Q: Which surface of bacterial endonuclease 4 does this 66-residue minibinder cover?

The target sequence is: MKEALAATQQVHAVIENTAGQGTNLGFALEHLARLIELLDGSSRVGVCIDTCHTYAAGYDLGTPEGYERFWARFENLIGYERLEGMHLNDAKAGLNSHLDRHESLGAGTLGWDIFGRIAADPHLENIPLVLETPDEDLWATEIARLKELAKNTD

The starting binder is: RARRLRVVPPGDLSSLPRFFFVLSASEALAKEGKRKPTIESIVDFIERVLSEFRDRPADARVVIRL

Folding the sequences together gives this model.
């Protein structure tokens, strides 16, 4: 298995966390860390964090303290070097709901504050941030506001 | 000084590194007759993704949905 990874091109498998809906694995950061361990810690295995899934899984991203606690735990278990992208989604359901129900930014239970914090976070500056919000008429507005909020930290 | 954000709408991969694909591990494993993903089957699926390179661009990023 290690030889196959070493002999191949530089493709990366980027594991996205889940909301834990039903009996799905992957809602806890420990699950992602375990998958990475079983893949021999390969540098070709990355992680993608979805904000709706994270909140639904019980990580309170919506407060400054919860945001700091989540990313501290993330760094400890996985590491920012493995963070290859984020999906930015508000949540229709609440904290710890285990429901994968996306909402437009600021219109769900997370609110705009966390997305402004993400936009301004230097750890997240150079990774792709992909919207998966449901209302395409709002995408241009959501993107523009995120870019505006990123400027306010400098 | 301005912060660089790489924010894109759903499905707009043209402004990202050109290598983003999305696969569902649970859907792929269900098609193989595996009723529910286990850690072992997810690892096997990811290893297969990492080993299948002839049909993928160099530097591809494959987002795995569990």
């Amino acid at each position: 298995m290690k030889e196959a990874l070493a002999a191949t091109q530089q493709v990366h498998a980027v594991i996205e966390n889940t909301a834990g809906q039903g009996t799905n694995l992957g809602f806890a950061l420990e699950h992602l860390a375990r998958l990475i361990e079983l893949l021999d810690g390969s540098s070709r295995v990355g992680v993608c964090i979805d904000t709706c899934h994270t909140y639904a899984a019980g990580y309170d991203l919506g407060t400054p303290e919860g945001y700091e606690r989540f990313w501290a735990r993330f760094e400890n278990l996985i590491g920012y070097e493995r963070l290859e992208g984020m999906h930015l989604n508000d949540a229709k359901a609440g904290l710890n709901s285990h429901l994968d129900r996306h909402e437009s930014l600021g219109a769900g239970t997370l609110g705009w504050d966390i997305f402004g914090r993400i936009a301004a976070d230097p750890h997240l500056e150079n990774i792709p941030l992909v919207l998966e919000t449901p209302d395409e008429d709002l995408w241009a507005t959501e993107i523009a506001r995120l870019k505006e909020l990123a400027k306010n930290t400098d | 000084r301005a912060r660089r954000l790489r924010v894109v709408p759903p499905g707009d991969l043209s402004s990202l590194p050109r290598f983003f694909f999305v696969l569902s591990a649970s859907e792929a494993l269900a098609k193989e007759g595996k009723r529910k993903p286990t850690i072992e089957s997810i690892v096997d699926f990811i290893e297969r993704v990492l080993s299948e390179f002839r049909d993928r661009p160099a530097d591809a990023r494959v987002v795995i949905r569990l």

A: It covers two target strands, around Val14 and Leu129, and the neighboring helices. The binder's first and third strands pair with those strands, while its second helix lies against target Leu35, Leu38 and Leu39. Every structure and binding outcome here is computed, not measured.

Q: Each variant is compared with its parent, the best design so far. What happens with arginine 3 to valine and leucine 5 to tyrosine in the binder?

A: The pair is predicted to be harmless, and the parent stays. Loop position 3 loses its contacts, including a salt bridge to target Glu125. The pose shifts, and position 5 trades target Ala119, Leu146 and Lys147 for Val130. New contacts elsewhere may compensate.

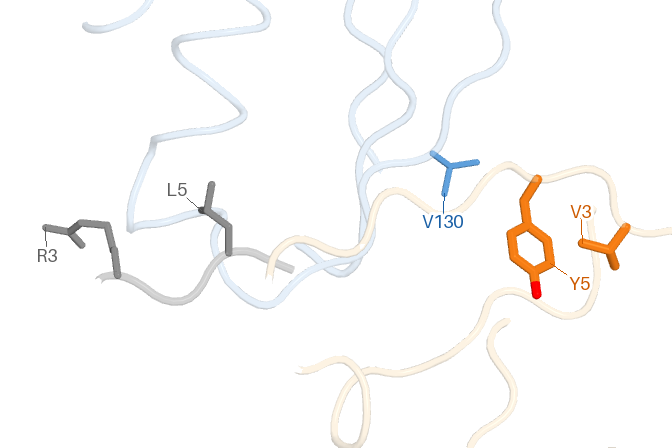
Arginine 3 to valine and leucine 5 to tyrosine, with the old binder overlaid on the new pose, old side chains gray, new ones orange and target Val130 blue. These views use one predicted model apiece and draw its polar contacts as dashes; only those that persist from model to model count as bonds in the text.

Q: And arginine 3 to aspartate with arginine 65 to lysine?

A: The calculation is indifferent, so neither is kept. Binder Asp3 has no stable partner, but neighboring Arg4 takes over the salt bridge to target Glu125. In the third strand, lysine preserves the positive charge that pairs with target Glu16 and Glu132.

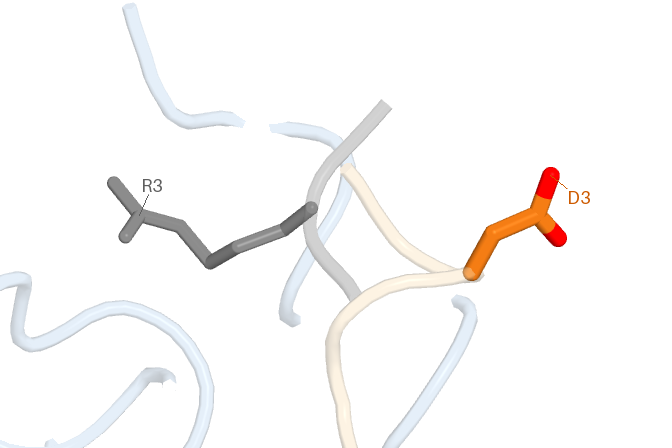
Arginine 3 to aspartate, overlaid on the new pose, with no target residue close enough to draw.

Q: What about isoleucine 39 to tyrosine and alanine 60 to serine?

A: This variant is predicted to boost binding and becomes the parent. In the second helix, isoleucine only grazes target Leu25, Arg34, Leu35 and Leu38, whereas the larger ring rests against all of them and His31. Binder Ser60 keeps the backbone hydrogen bond to target His12 and adds contact with target Val11. Better filling of the helical patch is a plausible cause, though neither replacement is tested alone.

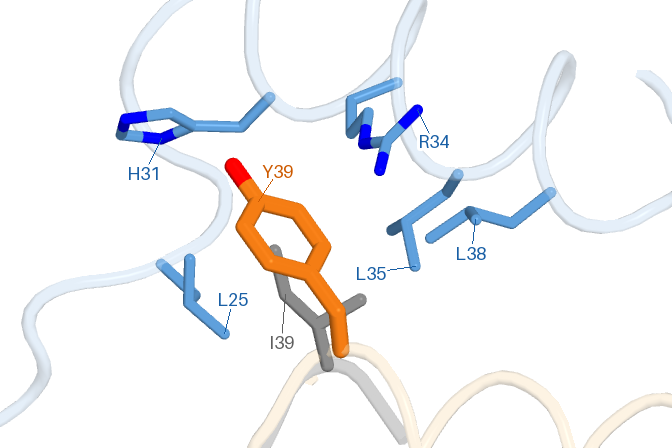
Isoleucine 39 to tyrosine beside target Leu25, His31, Arg34, Leu35 and Leu38.

Q: How does phenylalanine 20 to methionine fare with arginine 65 to lysine?

A: They are predicted to be tolerated, without displacing the parent. Position 20, in the second strand, lets go of target Pro128, suggesting that this contact is dispensable. Lysine again maintains the salt bridges.

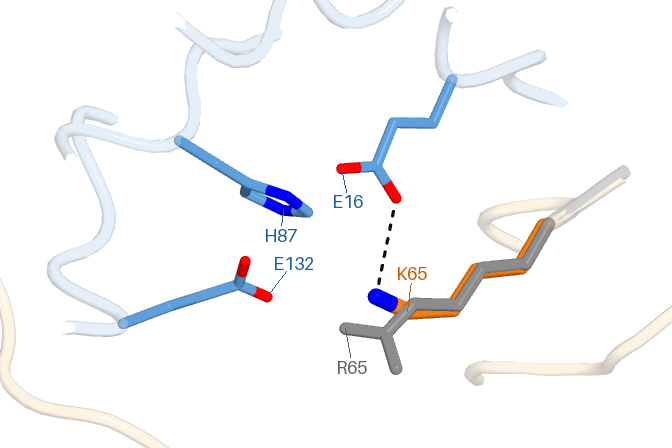
Arginine 65 to lysine near target Glu16, His87 and Glu132.

Q: Suppose arginine 65 to lysine comes with isoleucine 46 to valine?

A: Predicted binding is about the same, and the parent stands. Although smaller, valine still reaches target Ile15 and Leu39 from the second helix, and the charge pairing at binder position 65 persists.

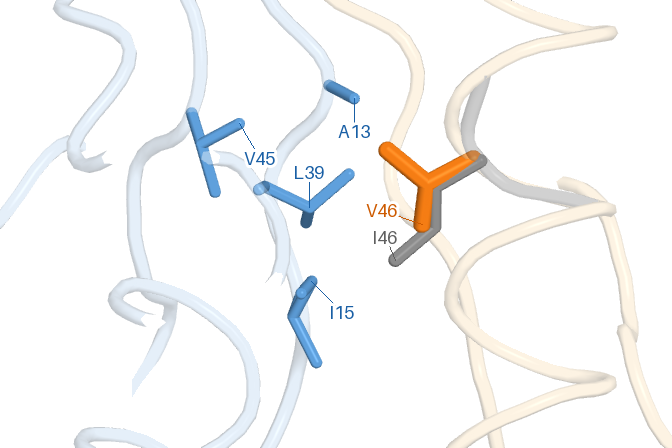
Isoleucine 46 to valine among target Ala13, Ile15, Leu39 and Val45.

Q: What do lysine 36 to arginine and arginine 54 to glutamate do?

A: They come out neutral in the calculation and are dropped. Both loop positions start at the fringe of the interface. Binder Arg36 brushes target Thr23 instead of Asn24, while binder Glu54 sits near the like charge of target Glu3 without an evident net penalty.

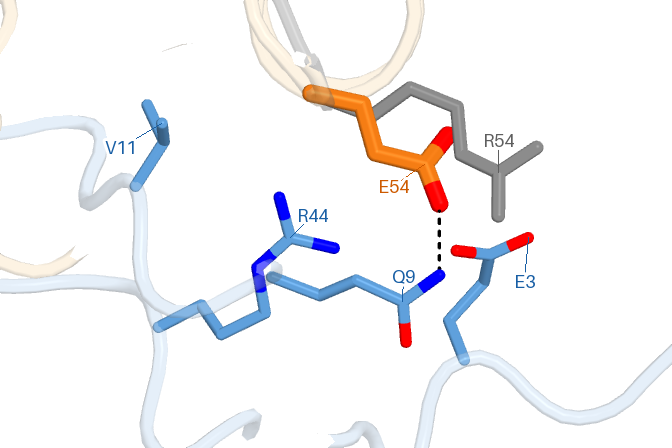
Arginine 54 to glutamate near target Glu3, Gln9, Val11 and Arg44.

Q: And combining arginine 3 to aspartate with lysine 36 to arginine?

A: This too is predicted to be harmless, leaving the parent in place. Position 3 gives up target Ala120 and Thr153, and neither new side chain finds a lasting partner. These loop residues appear to contribute little.

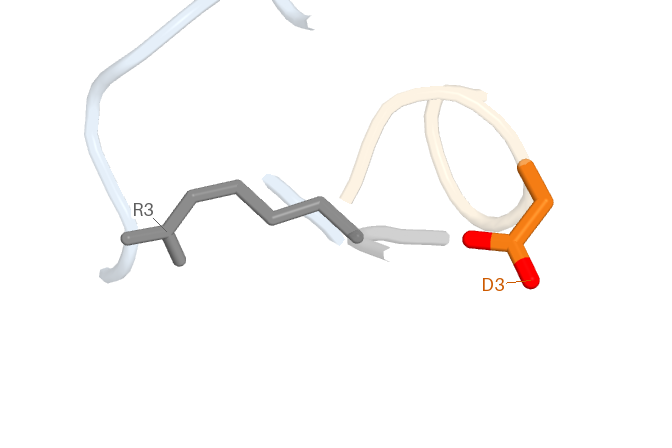
Arginine 3 to aspartate, with the old binder overlaid and no target residue within drawing range.

Q: What about proline 37 to aspartate, leucine 50 to arginine and valine 63 to lysine?

A: The calculation neither favors nor disfavors them, so none carries forward. Binder Asp37, in a loop, hydrogen bonds to target Thr23. Binder Lys63, in the third strand, gains a salt bridge to target Glu16 and a hydrogen bond to His87. Helical position 50, however, loses target His12 and Arg44, so gains and losses may cancel.

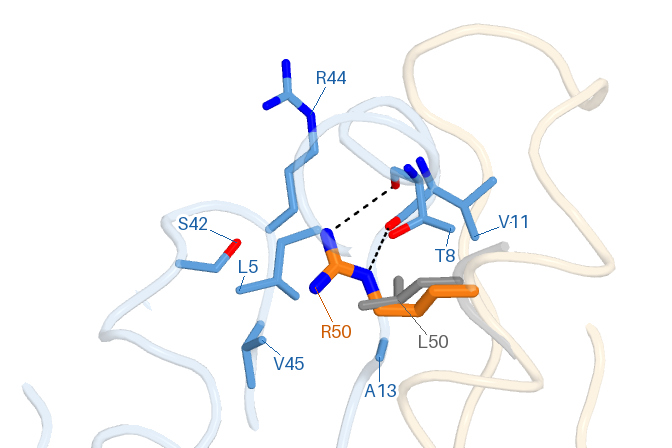
Leucine 50 to arginine near target Val11, Ala13 and Arg44.

Q: How about proline 9 to valine, glutamate 47 to tyrosine and serine 60 to glutamine?

A: The set is predicted to be tolerated but is not adopted. Binder Val9 keeps target Trp139 and exchanges Ile143 for Leu131. The helical tyrosine adds target Met1, Lys2 and Leu5, while the glutamine retains its backbone bond but loses target Val11. Extra contact evidently need not bring a gain.

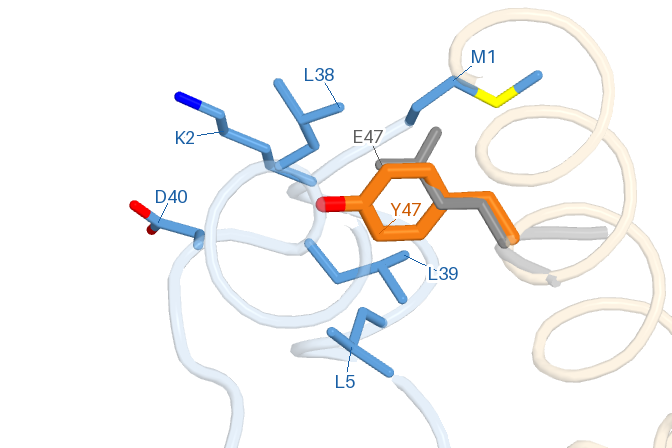
Glutamate 47 to tyrosine beside target Met1, Lys2, Leu5 and Leu39.

Q: What follows from valine 43 to alanine and valine 63 to methionine?

A: Modelled binding hardly moves, and the parent remains. Even alanine touches target Leu38 and Leu39, while the longer methionine settles against target Val14 and Cys48, perhaps offsetting the bulk lost from the helix.

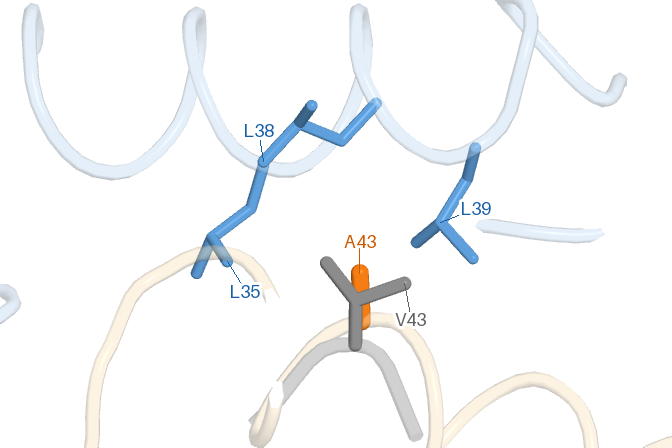
Valine 43 to alanine facing target Leu35, Leu38 and Leu39.

Q: And proline 10 to valine, arginine 18 to glutamate and valine 62 to isoleucine?

A: Together they are predicted to be advantageous, and this variant becomes the parent. Proline has no backbone amide hydrogen to donate. Valine does, and just past the first strand it forms a backbone hydrogen bond with target Leu131 while touching Val130, Glu132 and Trp139. Binder Ile62 adds target Val11, and binder Glu18 merely skims target Pro128. Extended strand pairing is an attractive explanation, but the replacements are not separated.

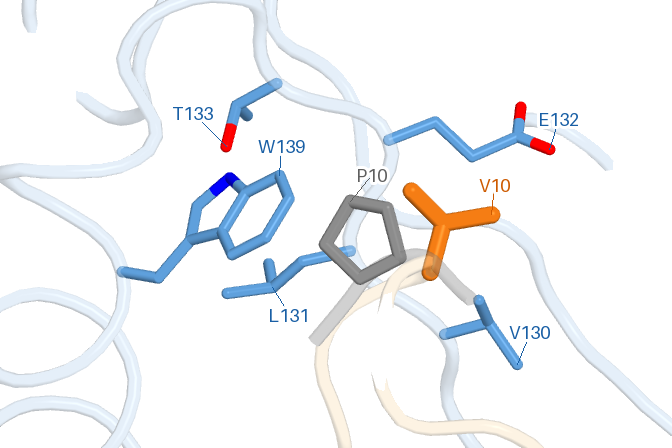
Proline 10 to valine beside target Val130, Leu131, Glu132 and Trp139.

Q: What happens with isoleucine 42 to valine and leucine 66 to phenylalanine?

A: The calculation disfavors them, so they are discarded. The shorter helical residue keeps target Leu35 but loses Leu25. The terminal phenylalanine reaches beyond target Ile15 to Thr18, Leu25, Gly26 and Leu35. The ring may be a poor substitute for the helix's own packing, but the contacts alone do not explain the decline.

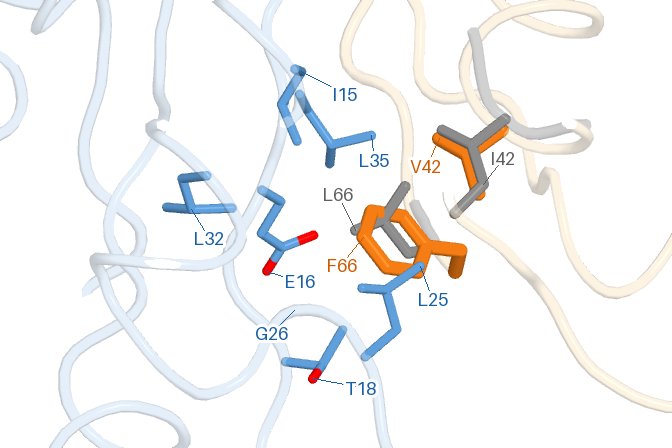
Isoleucine 42 to valine and leucine 66 to phenylalanine near target Ile15, Thr18, Leu25 and Leu35.

Q: What about phenylalanine 53 to tyrosine with arginine 65 to asparagine?

A: These are predicted to be harmless, with no change of parent. Either ring only grazes target Val11. Asparagine forfeits the salt bridges to target Glu16 and Glu132, which suggests that they are not essential.

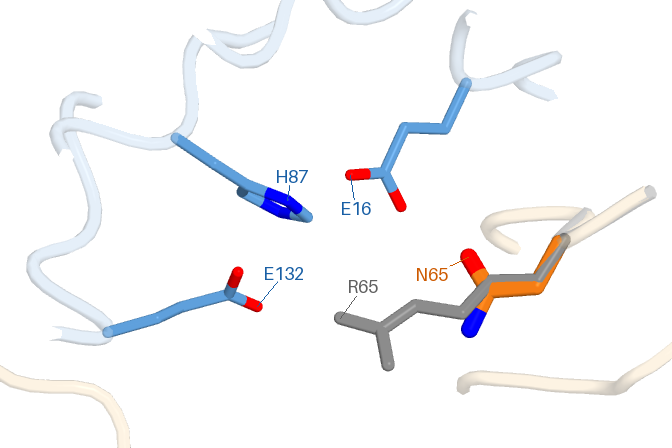
Arginine 65 to asparagine near target Glu16, His87 and Glu132.

Q: How do arginine 6 to aspartate, valine 10 to leucine and leucine 66 to asparagine fare?

A: They are predicted to diminish binding sharply and are rejected. Backbone pairing survives, but binder Asp6 loses target Asn126 and Pro128, and binder Leu10 loses target Val130 and Trp139. The polar asparagine leaves target Ile15 for Thr18. Lost side-chain packing probably matters, though no single replacement can be blamed.

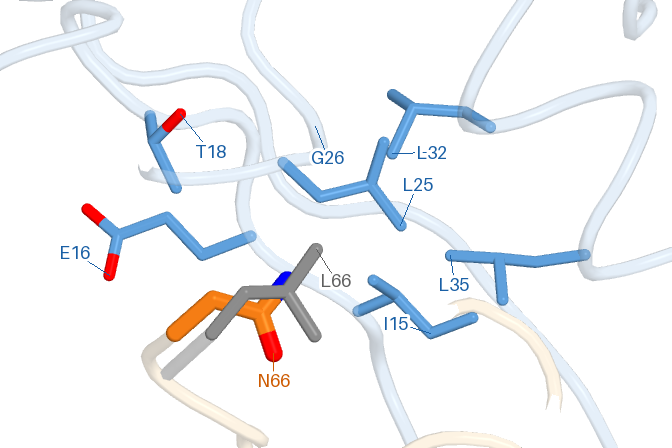
Leucine 66 to asparagine near target Ile15, Thr18 and Leu35.

Q: And arginine 3 to leucine with isoleucine 64 to threonine?

A: This pair is predicted to be harmful, so the parent stays. Leucine swaps hydrogen bonds to the backbone of target Ala119 and Asp121 for nearby packing, while threonine keeps the strand pairing with target Val14 and Glu16. Earlier tolerance at binder position 3 casts suspicion on the smaller, more polar threonine, but its contacts reveal no cause.

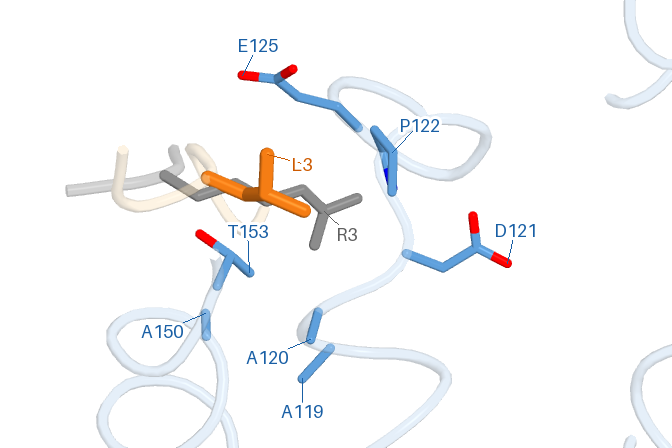
Arginine 3 to leucine beside target Ala119, Ala120, Asp121, Pro122 and Glu125.

Q: What about valine 7 to arginine, tyrosine 39 to isoleucine and alanine 58 to methionine?

A: The combination is predicted to be damaging and is not kept. Binder Arg7 abandons target Leu129, Ile143 and Lys147 for His87, Val130 and Glu132, and binder Leu5 also loses packing. Isoleucine again scarcely reaches the helical patch, and the loop methionine only brushes target Thr8 and Gln9. A charge at a largely nonpolar site and the missing ring could both contribute.

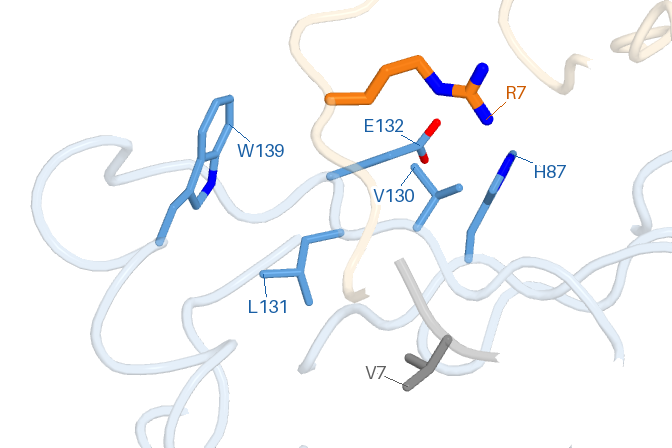
Valine 7 to arginine, overlaid on the new pose, near target His87, Val130 and Glu132.

Q: Which design is best overall?

A: It combines isoleucine 39 to tyrosine, alanine 60 to serine, proline 10 to valine, arginine 18 to glutamate and valine 62 to isoleucine. The calculation strongly favors it over the start and models its interface with confidence.

Its sequence is: RARRLRVVPVGDLSSLPEFFFVLSASEALAKEGKRKPTYESIVDFIERVLSEFRDRPADSRIVIRL

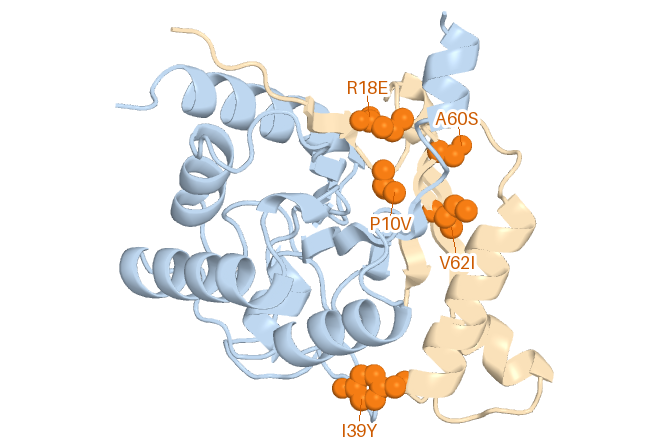
The whole final complex, with the target pale blue, the binder pale orange and side chains that differ from the start as orange spheres.

Q: So what does this target want from a binder?

A: The predictions favor backbone pairing along both target strands: binder positions 6, 8 and 10 with target Leu129 and Leu131, and positions 60, 62 and 64 with target His12, Val14 and Glu16. Around that framework they favor nonpolar packing from binder Val7, Val10, Ile42 and Leu66, plus an aromatic ring at 39, although these preferences are inferred from grouped replacements.

Binder position 3 and the salt bridges at 65 look negotiable. The disfavored combinations suggest avoiding aspartate at 6, arginine at 7, leucine at 10, smaller residues at 39 or 42, threonine at 64, and phenylalanine or asparagine at 66.